Biochemist: How does the starting nanobody sit on its target, an integron gene cassette protein from Actinomycetes?

Target sequence: MTHEVLRGVAWPYPDGQFPQHLGIVVHRTVLEGEEPARLVTHWDDGDWTMADGVNDPNGNAALVCVEHMVAMDDTLAPLATMPPGTQAWRWKSSDPWTIEPHEIEAQA

Starting nanobody: QLQLVESGGGLVQAGGSMRLSCAASGSISNRAMGWHRQAPGKQRELVAAIRSGVTYYDDSVKGRFTISRDNTKNTVYLQMNSLKVEDTAVYYCARASLFFLYYDYWGQGTQVTVSS

Folding the sequences together gives this model.
Amino acid sequence: MTHEVLRGVAWPYPDGQFPQHLGIVVHRTVLEGEEPARLVTHWDDGDWTMADGVNDPNGNAALVCVEHMVAMDDTLAPLATMPPGTQAWRWKSSDPWTIEPHEIEAQA
Amino acid sequence: QLQLVESGGGLVQAGGSMRLSCAASGSISNRAMGWHRQAPGKQRELVAAIRSGVTYYDDSVKGRFTISRDNTKNTVYLQMNSLKVEDTAVYYCARASLFFLYYDYWGQGTQVTVSS
Repeated sequence: MTHEVLRGVAWPYPDGQFPQHLGIVVHRTVLEGEEPARLVTHWDDGDWTMADGVNDPNGNAALVCVEHMVAMDDTLAPLATMPPGTQAWRWKSSDPWTIEPHEIEAQA
Repeated sequence: QLQLVESGGGLVQAGGSMRLSCAASGSISNRAMGWHRQAPGKQRELVAAIRSGVTYYDDSVKGRFTISRDNTKNTVYLQMNSLKVEDTAVYYCARASLFFLYYDYWGQGTQVTVSS
């Protein structure tokens, strides 16, 4: 089933909830259920990404609706209140999220 | 480039203690740092990690190992108590990228051998 995903939706979201059809770029290990989400980033430009935190996320991701991911893991729902420029991370899916500023990595 | 140099390994009897150090040539203050180990014939596994004061331990080492960092020395430590023969491995220090828990800088490793 194909549907349009939204990008660049202004934050804060109504009622602290992810808008329907909001796009999020998800590493395939998380999307396919091989690993839990361990790192969720709300970028300065308004985009969202999600990774497993343990595998290299480069080059193996898909754009999906965030409600699809919340249906798989309801611990994601409260992250809708994260402002742009922050990230949430955890060591295990059973741990609470730690939310912190998202800093751009300086090149060595 | 960032360099990580492990030290403190060696031979120890079961039940003993050992402290590993990992000296970094650059800042690690806002990074996840991890200790991994690889026993002969086994895959490298994460043993302990620390980021923003929040620690992780593999179940096999909980209560026996403690990870810590000293930001003034750019150094990460692994205190290993109640050592078992099963803890014998090469121990590697690693630093994660700022935005992921993916480890992209690795030390050369230090051998820990626990004798019965």

Structural biologist: Every structure and outcome here is predicted, with nothing measured. Numbering runs sequentially along each chain. In the binder's CDR2, A49, R51, V54 and Y56 cover the target's W89/W91 patch, while R51 and S52 engage target E100. CDR3 stretches from the target loop around G53 to the one spanning H102 to E105, which CDR1 also reaches.

Biochemist: What does R31Y do in the binder's CDR1?

Structural biologist: It ranks about the same, so the start stays. A salt bridge to target E105 becomes a hydrogen bond, and binder F99 loses contact with target H102. The positive charge appears dispensable.

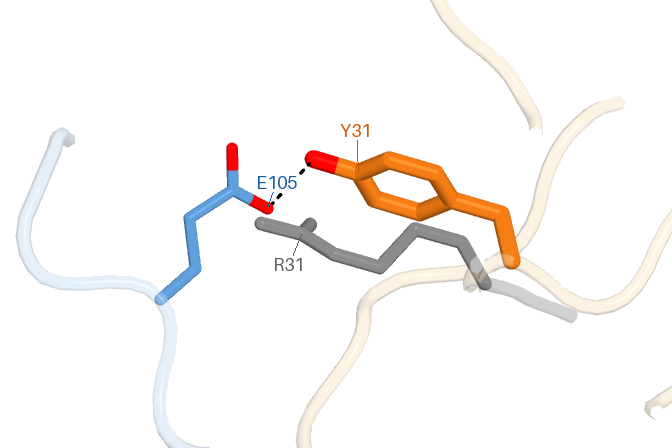
R31Y beside target E105, with the old side chain gray, the new one orange and target residues blue. Each close-up shows one of several predicted models, with close polar atoms joined by dashes; the text follows the consensus of the predictions, so the two can differ.

Biochemist: And F99N, in CDR3?

Structural biologist: That candidate ranks far better and becomes the best design so far. Phenylalanine simply rests against target H102. Asparagine keeps that contact and hydrogen-bonds to H102 and the target's E103 backbone, with a backbone hydrogen bond to target Q87 too. Binder Y102 gains contact with target V54, while binder L101 loses packing against target G53. The new polar network probably explains the gain.

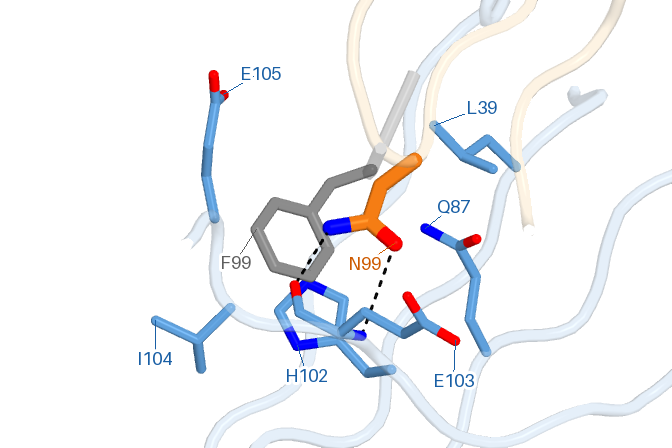
F99N with target Q87, H102 and E103.

Biochemist: With N99 in place, what about L98V next door?

Structural biologist: It ranks worse. Leucine lies against target E103, I104 and E105, whereas valine misses I104. The longer side chain's reach seems useful, and L98 stays.

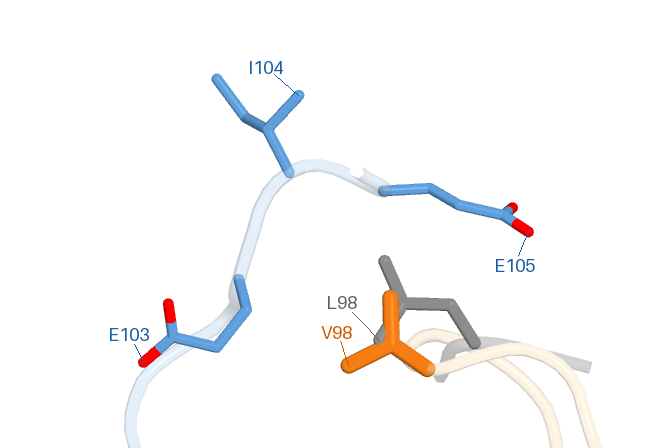
L98V alongside target E103, I104 and E105.

Biochemist: How does R51V fare in CDR2?

Structural biologist: Far worse. Arginine hydrogen-bonds to target Q87, lies against W89 and forms a salt bridge with E100. Valine can supply neither polar interaction, and this candidate cannot be placed reliably on the target.

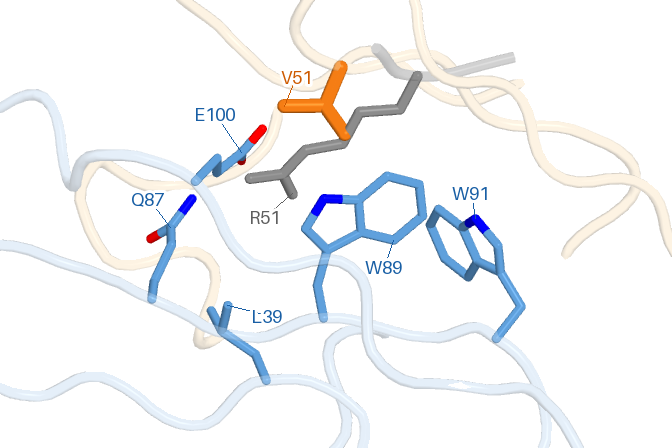
R51V with target Q87, W89 and E100.

Biochemist: What about L101I in CDR3?

Structural biologist: The substitution is predicted to be harmful. Leucine touches target R38 and W91 and makes a main-chain hydrogen bond with G53. Isoleucine keeps the bond and W91, but trades R38 for packing against target G53 and V54. Branching closer to the backbone may fit less well.

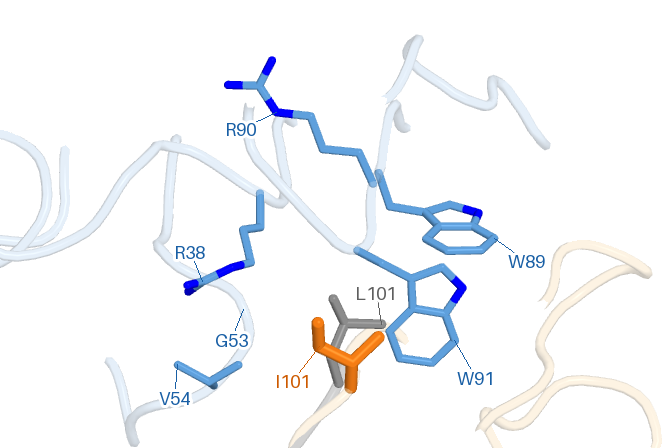
L101I among target R38, G53, V54 and W91.

Biochemist: What happens with R51H?

Structural biologist: It ranks far worse, with no dependable binding arrangement. Histidine is shorter than arginine and mostly neutral, so, like valine, it probably cannot link target Q87 and E100 while covering W89.

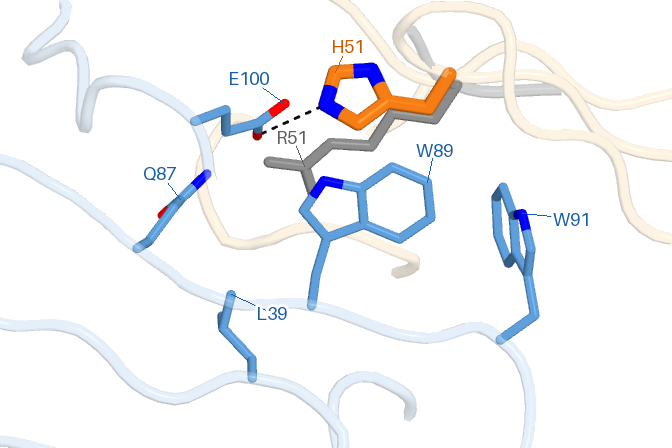
R51H near target Q87, W89 and E100.

Biochemist: And L101E?

Structural biologist: This is predicted to be very harmful, and the nanobody's placement becomes uncertain. Although target R38 offers a positive charge nearby, leucine also lies against W91, where burying a carboxylate would probably be costly.

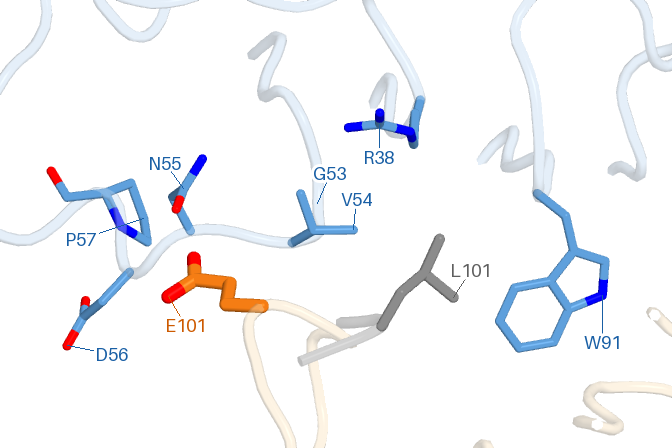
L101E laid onto the earlier design's pose, with target R38, G53 and W91.

Biochemist: What does T55F do in CDR2?

Structural biologist: It ranks far worse. Threonine only grazes target W91, and the phenylalanine candidate has no trustworthy pose. The contacts don't explain so large a loss.

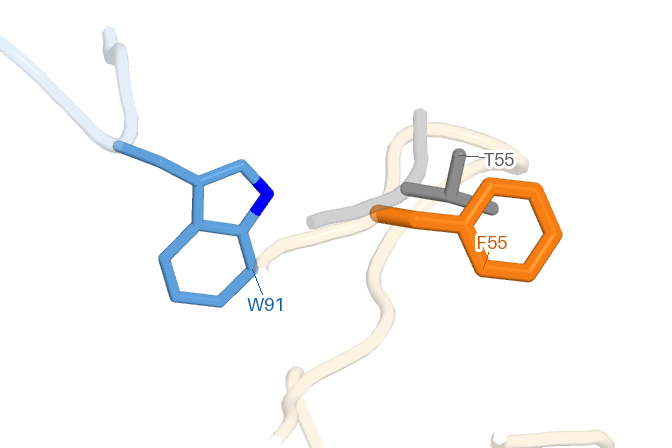
T55F near target W91.

Biochemist: How about A49F in the same region?

Structural biologist: It is predicted to destabilize the complex greatly. Alanine sits directly against target W91, and with phenylalanine no convincing arrangement emerges. There may be room for little more than a methyl group.

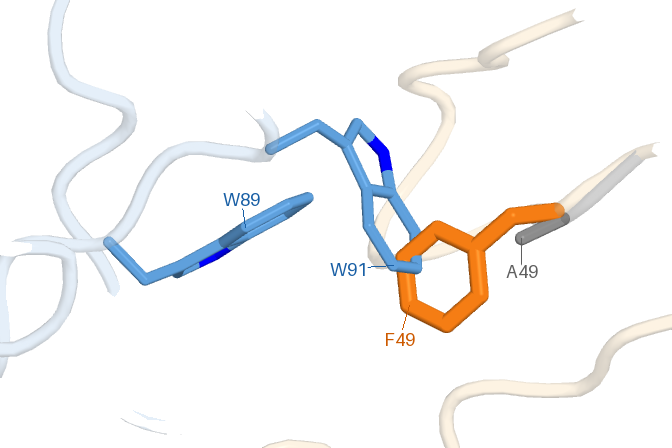
A49F laid onto the earlier design's pose, beside target W89 and W91.

Biochemist: And F100T in CDR3?

Structural biologist: It ranks far better and joins F99N in the best design so far. Phenylalanine contacts target L39 and P57, while threonine keeps only L39. No new contact accounts for the gain, though a smaller, more polar residue may let the loop settle more comfortably.

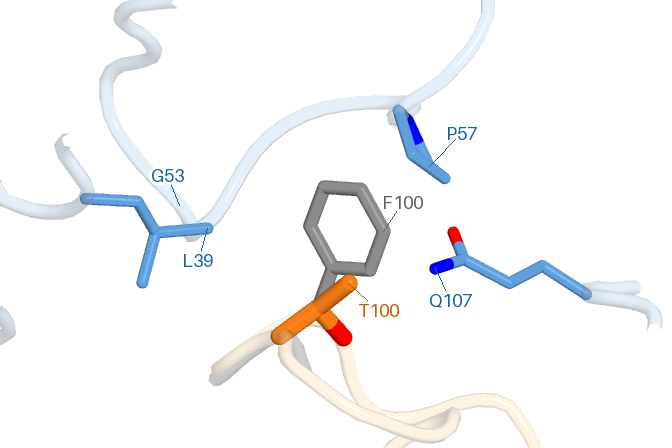
F100T with target L39 and P57.

Biochemist: How does R31Y behave on that background?

Structural biologist: It is predicted to be harmless but no help, so R31 stays. Both side chains merely brush target E105 in this comparison, consistent with a peripheral position.

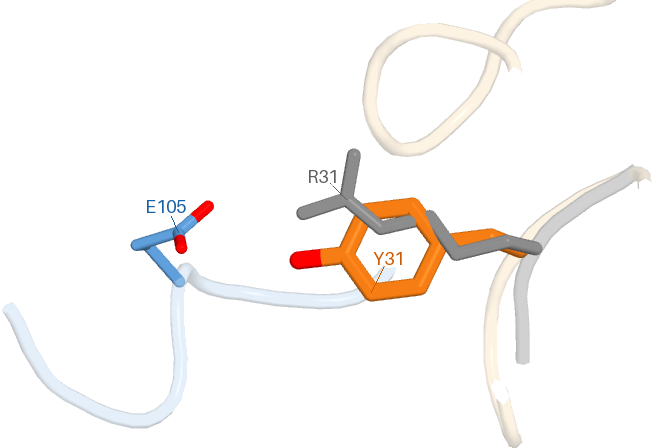
R31Y next to target E105.

Biochemist: What about S52Y in CDR2?

Structural biologist: That candidate ranks far worse. Serine hydrogen-bonds to target E100, whereas tyrosine leans on E100 and bonds to E103 instead. Binder N99 gains packing against target Q87, but binder R51 loses its hydrogen bond there. The ring seems to disturb the polar network around R51.

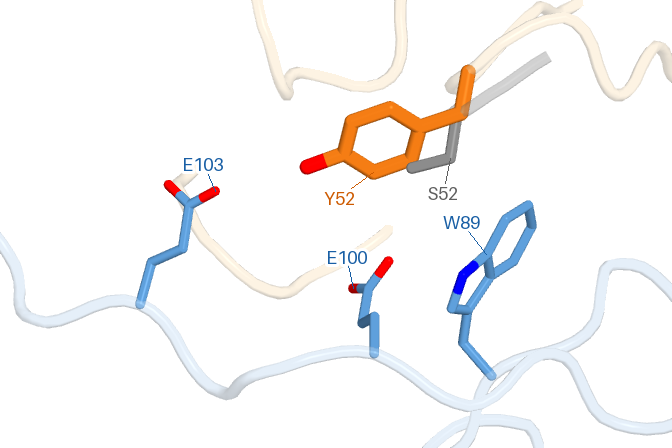
S52Y with target W89, E100 and E103.

Biochemist: What comes of Y102A in CDR3?

Structural biologist: A worse ranking. Alanine preserves the main-chain hydrogen bond to target G53 and contact with target V54, but gives up N55, D56 and P57. Covering that loop probably takes a long side chain.

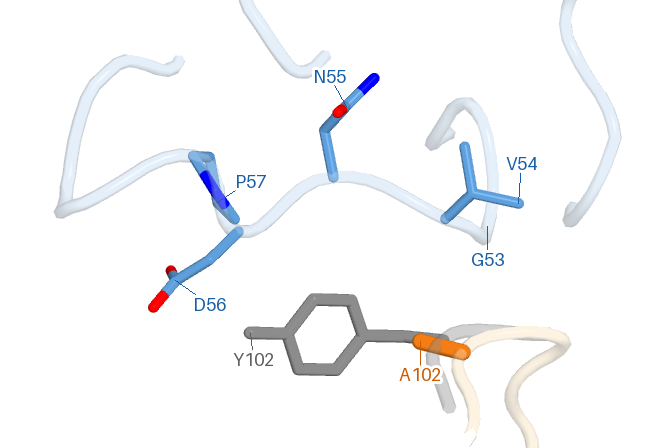
Y102A beside the target loop from G53 to P57.

Biochemist: And L101I, now that its neighbour is T100?

Structural biologist: Here it ranks far worse. Isoleucine retains target R38, W91 and the G53 hydrogen bond, and adds packing against target G53 and V54, while binder N30 loses contact with target E103. Losing R38 therefore cannot explain both isoleucine results, and side-chain shape is the likelier common cause.

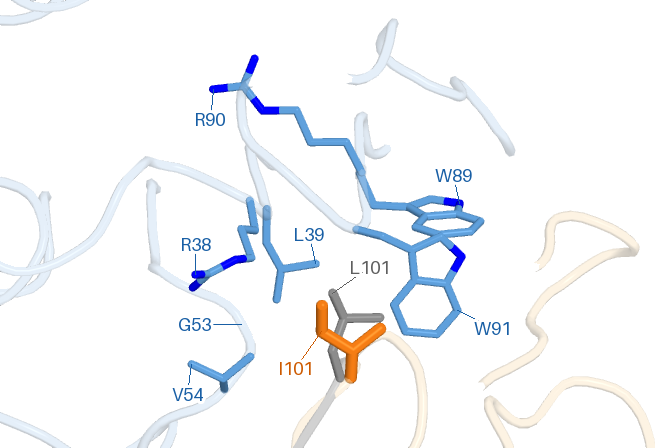
L101I with target R38, G53, V54 and W91.

Biochemist: How does Y102R compare?

Structural biologist: It ranks about level, and tyrosine is retained. Arginine keeps the bond to target G53 and lies along target V54, N55 and D56, missing only P57. Taken with alanine, this suggests that reach matters more than aromaticity.

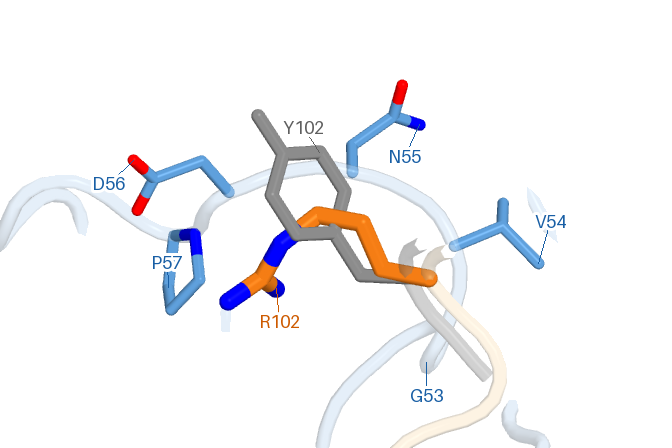
Y102R along target G53, V54, N55, D56 and P57.

Biochemist: What does L101F do?

Structural biologist: It is predicted to destabilize the complex. The ring keeps target W91 and the G53 hydrogen bond, and exchanges R38 for packing against L39, G53, W89 and R90. Binder Y102 also loses target V54. Touching more residues need not mean a better fit, and leucine's shape seems to suit this space.

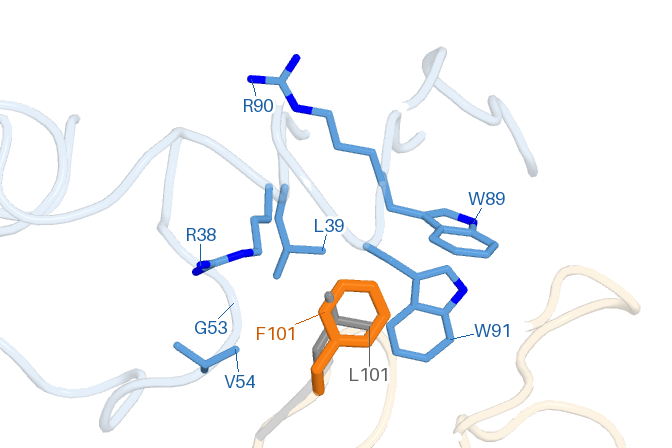
L101F among target R38, L39, G53, W89, R90 and W91.

Biochemist: And N99D?

Structural biologist: It ranks far worse. Aspartate retains asparagine's contacts with target Q87, H102 and E103, though binder N30 loses its contact with E103. The likely problem is charge: this stretch of the target is acidic, and aspartate also lacks asparagine's side-chain hydrogen-bond donor.

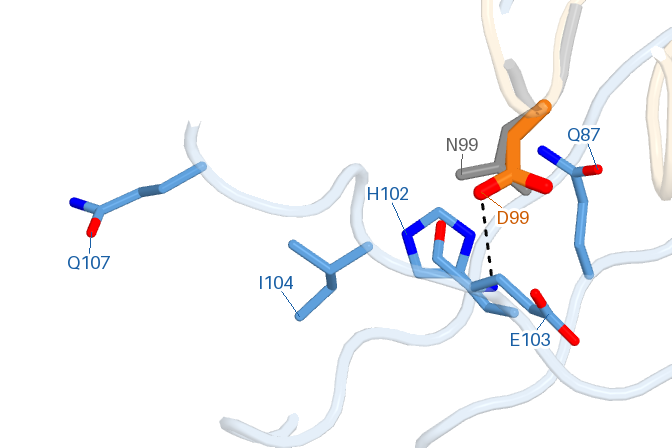
N99D with target Q87, H102 and E103.

Biochemist: What about Y103F in CDR3?

Structural biologist: It is predicted to be helpful and is carried forward. Tyrosine hardly reaches target W91, whereas phenylalanine settles against it. Binder A32 also gains contact with W91, while binder R51 loses it. Removing the hydroxyl probably allows closer nonpolar packing around the tryptophan.

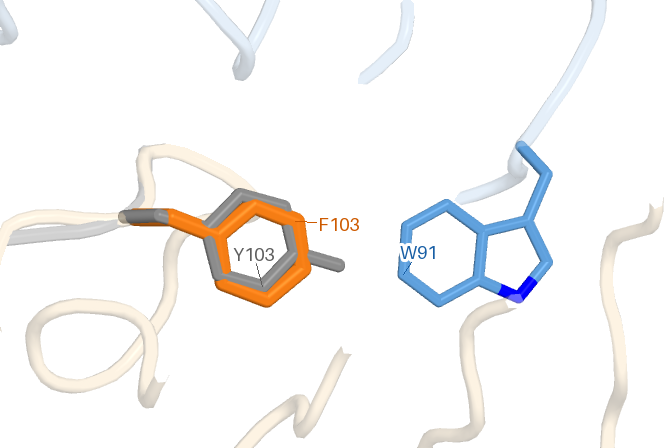
Y103F beside target W91.

Biochemist: Which design ranks best overall?

Structural biologist: The one carrying F99N/F100T/Y103F, which ranks far better than the start and has a confidently predicted interface.

Its sequence: QLQLVESGGGLVQAGGSMRLSCAASGSISNRAMGWHRQAPGKQRELVAAIRSGVTYYDDSVKGRFTISRDNTKNTVYLQMNSLKVEDTAVYYCARASLNTLYFDYWGQGTQVTVSS

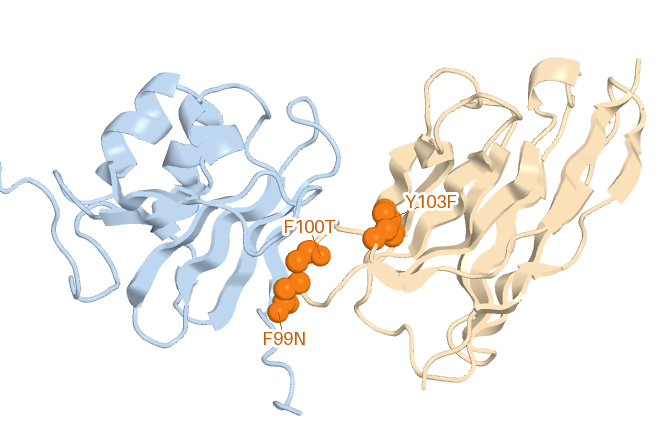
The whole final complex, with the target pale blue, the binder pale orange and the F99N/F100T/Y103F side chains as orange spheres.

Biochemist: So what does this target want from a binder?

Structural biologist: The predictions favor a closely fitted nonpolar surround for target W91, with a small binder residue at 49, leucine at 101 and phenylalanine at 103. Beside it they favor specific polar partners: binder R51 and S52 for target E100, and a neutral N99 for target Q87, H102 and E103. Binder L101 and Y102 hold target G53 through the backbone. Reach appears useful at binder 98 and 102, threonine is preferred over phenylalanine at 100, and 31 accepts arginine or tyrosine.

They disfavor bulky rings at binder 49, 52 and 55, shorter replacements for R51, acidic residues at 99 or 101, and even isoleucine or phenylalanine in place of L101.